# Nanobody substitutions against HypC

A phenylalanine on a strand of HypC, a bacterial hydrogenase assembly protein, is the landmark of this binding site. Nearby lie a histidine, an isoleucine, a lysine and a loop carrying two leucines. The binder is a 124-residue nanobody.

Target sequence: MCLAIPMKIKIIRGEFAQVEAGRLKRQINIQLLSSLKKGDYVIVHAGFAIKKLDPEQAKETLRMFDEIH

Starting nanobody: QVQLQESGGGLVQAGGSLKLSCTASGLTGTVVAAGWFRQIARKKREFVASIDVLDGSTNYLDSVKGRFIISRDDAKNTLYLQMNSLKPEDTAVYYCAALISYYYGGIISAQLYWGQGTQVTVSS

All structures and binding outcomes described here come from computation, and none has been measured. Numbering runs sequentially along each chain and follows no antibody scheme. Substitutions are always in the nanobody, and each candidate is compared with the parent, the best design at that point.

## Ser50Asp

Ser50, in CDR2, hydrogen-bonds to the backbone of target Leu32. Ser50Asp leaves the nanobody a weaker predicted binder. No reliable pose emerges, but aspartate probably cannot replace the hydroxyl as a donor, and it brings charge close to a leucine-rich loop.

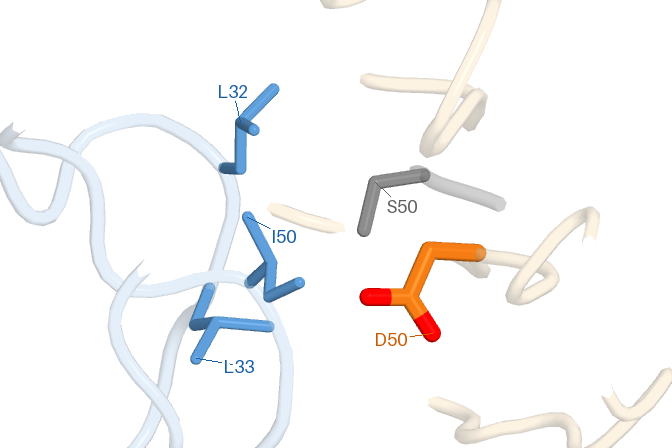
Ser50Asp beside target Leu32, Leu33 and Ile50, with the old side chain gray, the new one orange and target residues blue. The close-ups each come from a single predicted structure, whose polar contacts are dashed; the text follows the consensus of the predictions, so the two can differ.

## Ser101Gly + Ser109Asp

In CDR3, Ser101 rests against target His45 and hydrogen-bonds to it, while Ser109 only grazes target Ala46. The predicted consequence of the pair is weakened binding. The complex is too uncertain to read. Glycine removes a bonding hydroxyl and aspartate adds charge at the rim, and either could contribute.

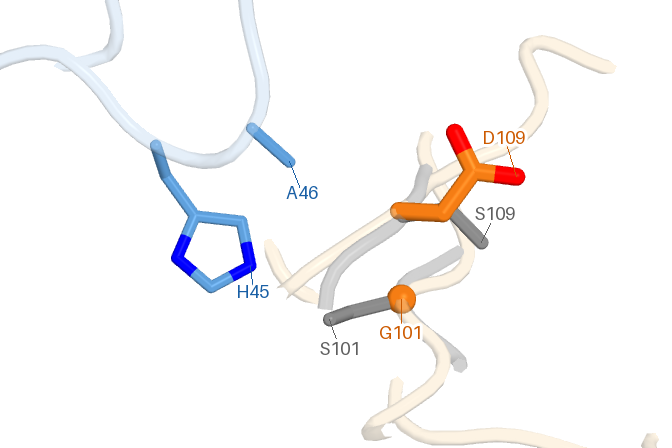
Ser101Gly + Ser109Asp laid onto the parent's pose, with target His45 and Ala46.

## Ala110Thr

Ala110, in CDR3, lies against target Phe48. Calculations indicate that Ala110Thr disfavors complex formation. Its placement is unresolved, though a branched, partly polar side chain may crowd a spot where a methyl group fits the ring.

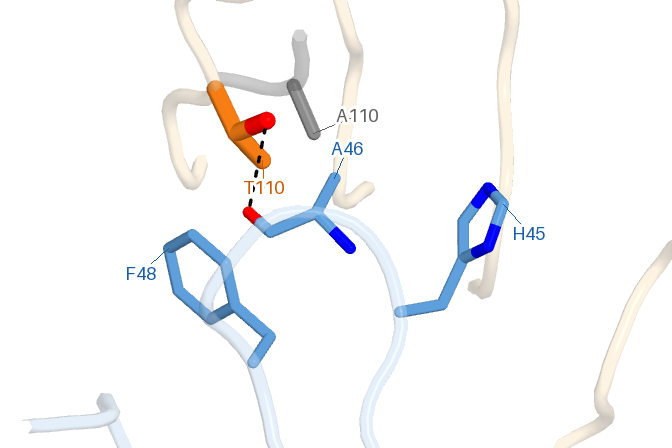
Ala110Thr near target His45, Ala46 and Phe48.

## Leu99Tyr

Leu99, in CDR3, contacts both Leu32 and Phe48 of the target. Relative to the parent, Leu99Tyr is predicted to be detrimental to binding. There is no dependable structure to inspect. The rigid ring and its hydroxyl plausibly suit this nonpolar space less well than leucine does.

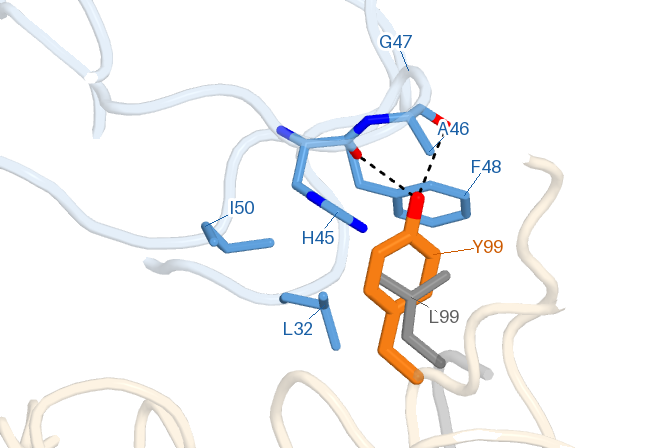
Leu99Tyr among target Leu32, His45, Phe48 and Ile50.

## Val32Gln

Val32, in CDR1, sits against target His45. Val32Gln leaves a binder that is expected to be weaker. The model cannot place it with confidence, but a long, flexible amide may be a poor replacement for a compact nonpolar contact.

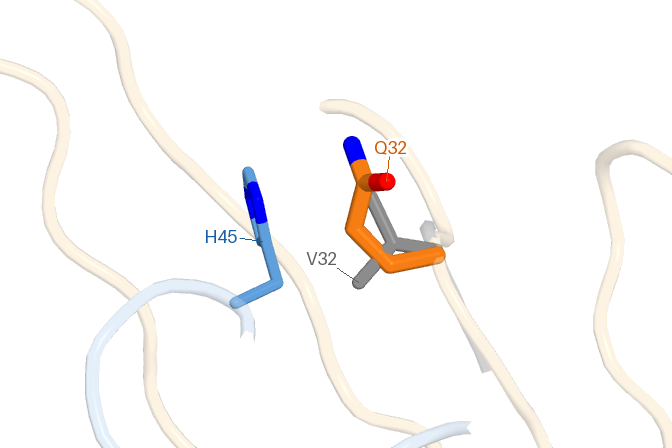
Val32Gln next to target His45.

## Leu99Lys + Leu112Val

These CDR3 leucines share target Phe48, with Leu99 also reaching target Leu32 and Leu112 reaching target Gln31. The computed consequence is weakened binding, with no settled pose. Lysine may bury a charge and valine may fall short of the ring, but their effects cannot be separated.

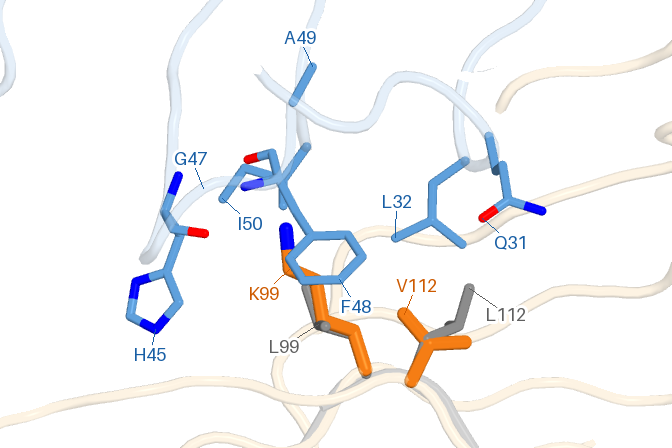
Leu99Lys + Leu112Val laid onto the parent's pose, near target Gln31, Leu32, Phe48 and Ile50.

## Ser101Gly

Here Ser101, the hydrogen-bond partner of target His45, changes alone. Calculations indicate that Ser101Gly disfavors the complex, so this substitution does harm even without Ser109Asp. The pose is uncertain, and the lost hydroxyl or a looser CDR3 backbone could be responsible.

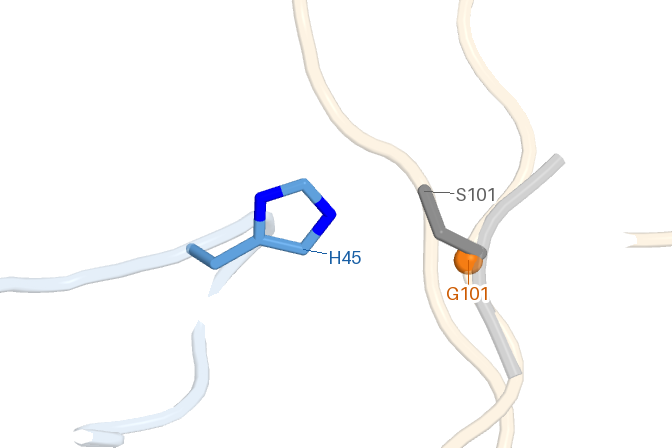
Ser101Gly laid onto the parent's pose, beside target His45.

## Ser101Leu + Ser109Phe

Ser101 bonds to target His45, and Ser109 brushes target Ala46. Replacing both with large hydrophobic residues is likely, by prediction, to be detrimental. No trustworthy contacts are available. Leucine cannot make serine's hydrogen bond, although the bulk of the phenylalanine could also matter.

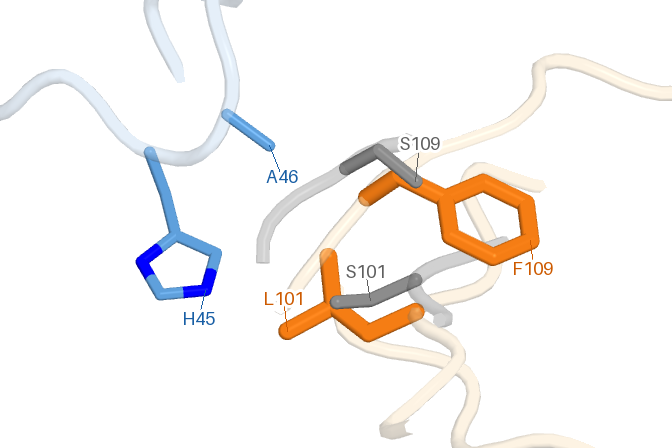
Ser101Leu + Ser109Phe with target His45 and Ala46.

## Gln111Pro

Gln111, in CDR3, has no lasting contact with the target. Gln111Pro leaves the nanobody a weaker binder in the model, without a clear pose. Contacts do not explain this. Proline restricts the backbone and might displace the neighboring Ala110 and Leu112, which both touch target Phe48.

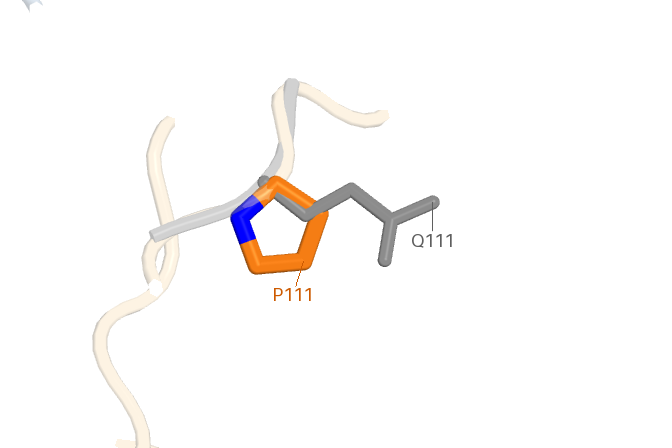
Gln111Pro, with no target residue close enough to be drawn.

## Asp55Ser + Leu112Trp

Asp55, in CDR2, forms a salt bridge with target Lys51, and Leu112 lies against target Gln31 and Phe48. The modelled consequence is weakened binding, and the arrangement of the complex is unclear. Serine gives up the charge pairing while tryptophan may overfill its space, so the loss cannot be assigned to one.

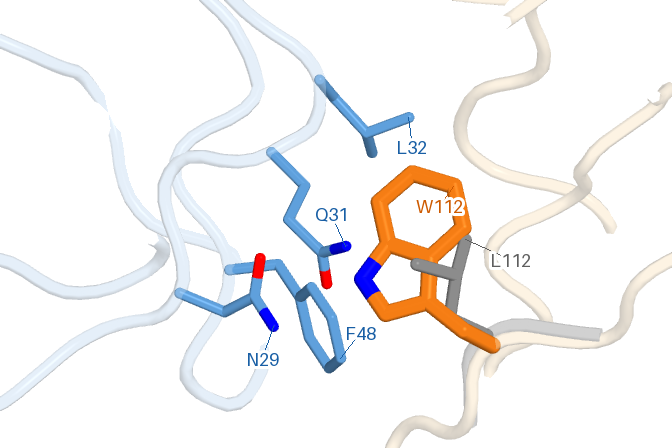
Leu112Trp in the candidate laid onto the parent's pose, with target Asn29, Gln31, Leu32 and Phe48.

## Leu99Ile + Leu112Gln

Leu99 and Leu112 both help cover target Phe48. Calculations indicate that this pair disfavors complex formation. No convincing pose results. Isoleucine keeps the nonpolar character but branches nearer the backbone, and glutamine adds polarity, so either might spoil the fit.

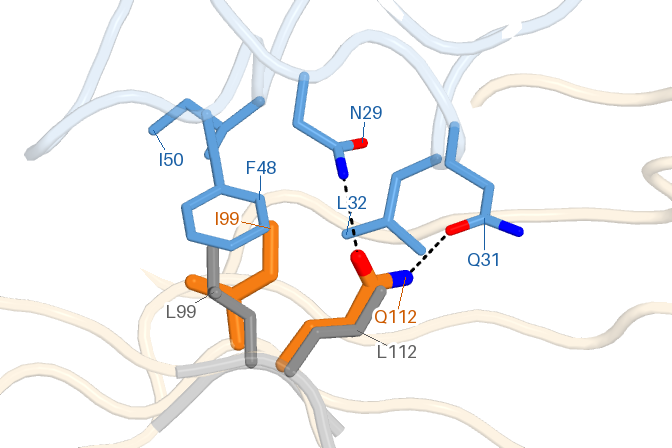
Leu99Ile + Leu112Gln near target Gln31, Leu32, Phe48 and Ile50.

## Ile108Thr

Ile108, in CDR3, makes only glancing contact with target His45 and Ala46. Ile108Thr is predicted to be beneficial for binding, and this candidate becomes the parent.

Threonine touches the same residues just as lightly, and the gains appear in CDR2. Asp55 now also packs against target Lys51, while Asn59 meets target Leu33 and bonds to the backbone of target Ser34. A smaller, more polar residue at the rim may let the nanobody seat better.

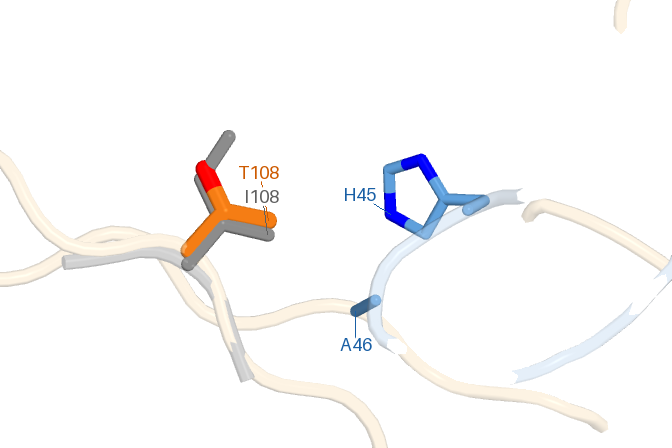
Ile108Thr beside target His45 and Ala46.

## Ser50Asn + Ser101Ala

Ser50 bonds to the backbone of target Leu32, and Ser101 to target His45. The pair leaves a much weaker predicted binder, with no credible pose. Alanine has no hydroxyl, and asparagine may be too long to keep serine's geometry. Both bonds are therefore at risk, though their shares in the loss are unknown.

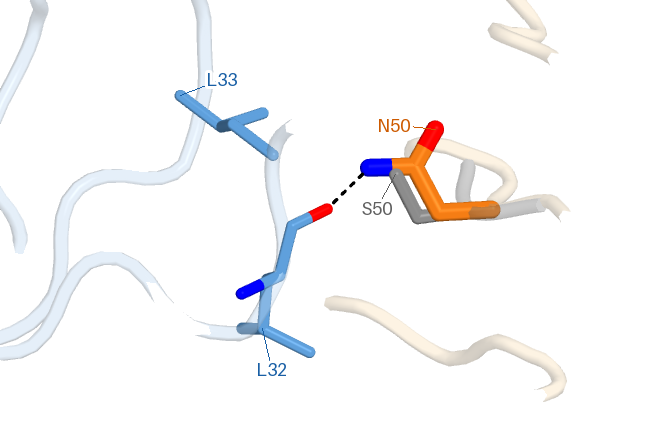
Ser50Asn next to target Leu32 and Leu33.

## Leu99Trp

Leu99 bridges target Leu32 and Phe48. The predicted consequence of Leu99Trp is greatly weakened binding. The complex is not resolved, but together with Leu99Tyr the result suggests a space that fits leucine and has little room for an aromatic ring.

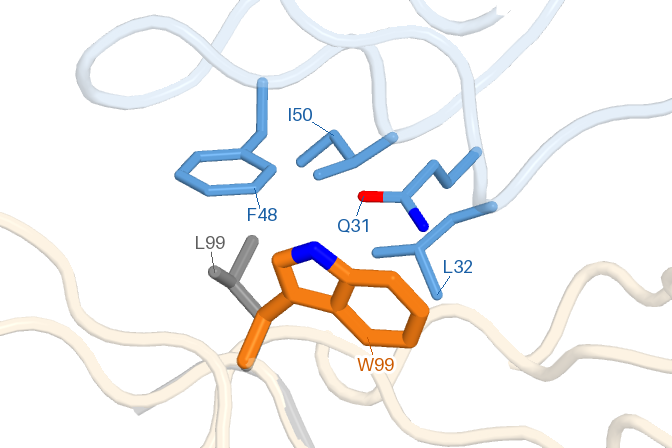
Leu99Trp laid onto the parent's pose, among target Gln31, Leu32, Phe48 and Ile50.

## Asp52Tyr + Ile107Arg

Asp52, in CDR2, just reaches target Ile50 and Lys51, while Ile107, in CDR3, has no steady partner on the target. Calculations indicate that the pair favors complex formation, and both substitutions pass into the new parent.

Tyr52 packs against target Ile50 and Lys51, whereas Arg107 makes no persistent contact. An aromatic ring can cover both an isoleucine and the nonpolar stem of a lysine, which makes tyrosine the more visible explanation. Neither substitution is tested alone, so arginine may also contribute.

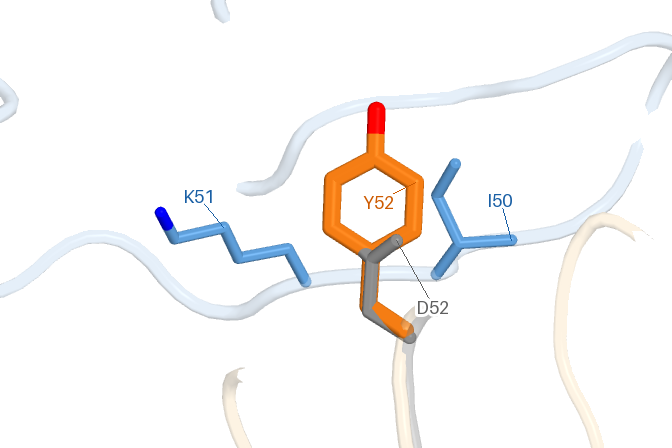
Asp52Tyr with target Ile50 and Lys51.

## Gln111Tyr

Gln111 still has no regular contact with the target. Relative to the parent, Gln111Tyr is expected to be beneficial for binding, and it is carried forward.

The tyrosine also lacks a steady target contact, but the nanobody's Val32 gains one with target Ile50. The effect is presumably indirect. Considered alongside Gln111Pro, it suggests that this position influences how CDR3 is held.

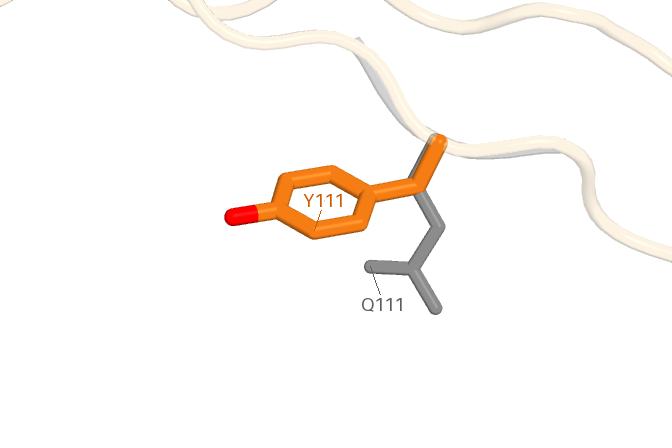
Gln111Tyr, with no target residue near enough to appear.

## Asp55His

Asp55 both leans on target Lys51 and forms a salt bridge with it. Asp55His leaves the nanobody a far weaker predicted binder. Histidine scarcely reaches the lysine and the salt bridge is gone, which points to the negative charge as the useful feature here.

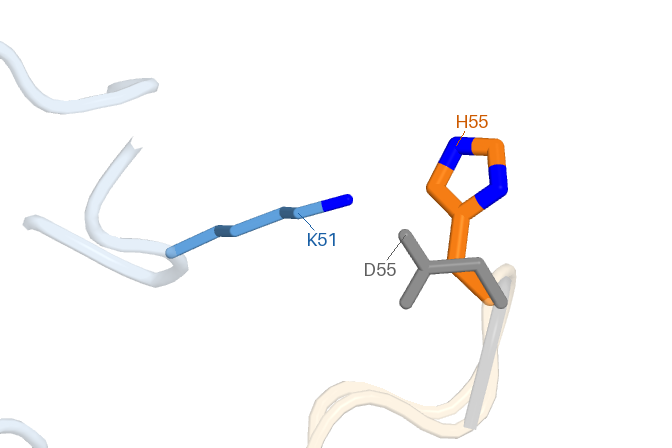
Asp55His beside target Lys51.

## Leu112Glu

In the current parent, Leu112 contacts target Leu32 and Phe48. The computed consequence of Leu112Glu is sharply weakened binding. No firm pose is found. A carboxylate would probably have to shed water against these nonpolar residues without gaining a compensating partner.

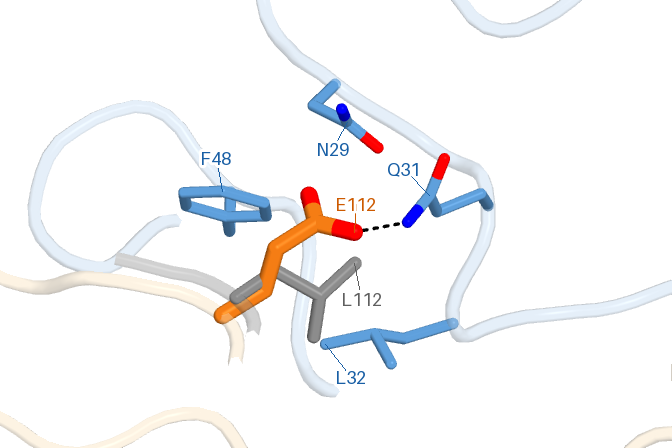
Leu112Glu near target Asn29, Gln31, Leu32 and Phe48.

## Asn59Tyr

Asn59, in CDR2, touches target Leu33 and hydrogen-bonds to target Ser34, including its backbone. Calculations indicate that Asn59Tyr is roughly neutral toward complex formation, and the parent is retained.

Tyrosine keeps the contact with target Leu33 and loses the Ser34 bonds. It instead packs against target Lys51 and Lys52 and bonds to the backbone of the latter. The two sets of interactions appear to be worth about the same.

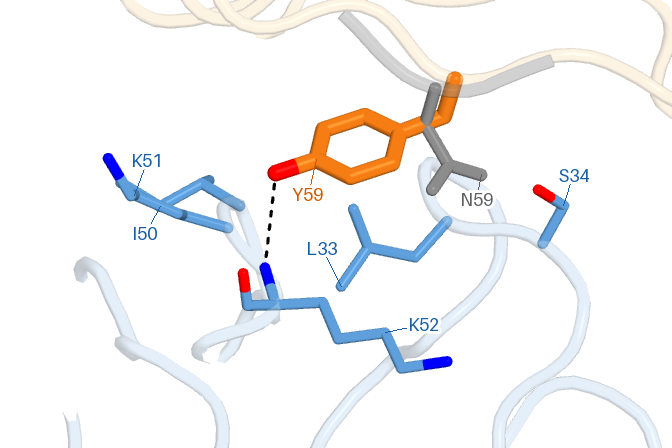
Asn59Tyr among target Leu33, Ser34, Ile50, Lys51 and Lys52.

## The resulting nanobody

The best design carries Asp52Tyr + Ile107Arg + Ile108Thr + Gln111Tyr. Its predicted binding is far better than that of the starting nanobody, and its modelled interface is moderately confident.

Final sequence: QVQLQESGGGLVQAGGSLKLSCTASGLTGTVVAAGWFRQIARKKREFVASIYVLDGSTNYLDSVKGRFIISRDDAKNTLYLQMNSLKPEDTAVYYCAALISYYYGGRTSAYLYWGQGTQVTVSS

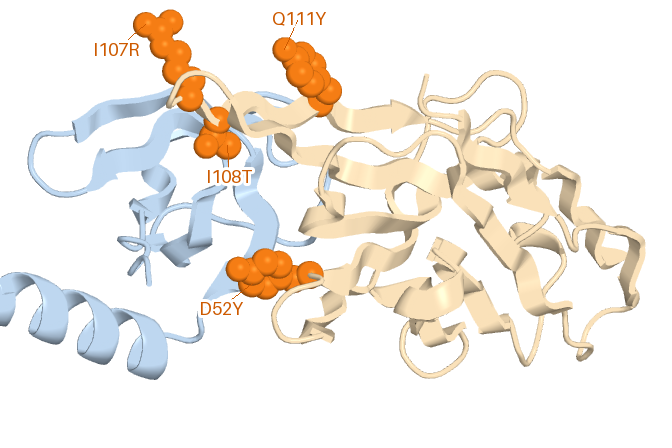
The whole final complex, with the target pale blue, the nanobody pale orange and side chains that differ from the start as orange spheres.

## What HypC wants from a binder

The predictions favor close nonpolar packing over target Leu32 and Phe48, supplied by the nanobody's Leu99 and Leu112. Framework residues Phe37 and Phe47 extend this cover along the target loop from Gln31 to Ser34, although neither is varied here. Compact Val32 suits target His45 and Ile50, and position 110 prefers alanine to threonine.

Around that core, the models favor specific polar partners: Ser50 for the backbone of target Leu32, Ser101 for target His45 and negatively charged Asp55 for target Lys51. Target Ser34 bonds to the nanobody's Asn59 and Tyr60 backbone, though position 59 accepts tyrosine about equally well.

The predicted gains come from positions that initially touch the target lightly or not at all: threonine at 108, tyrosine at 111, and tyrosine at 52 together with arginine at 107. The changes to avoid are aromatic bulk at 99, a carboxylate at 50 or 112, glutamine at 32, proline at 111, and loss of the hydroxyl at 101 or the charge at 55.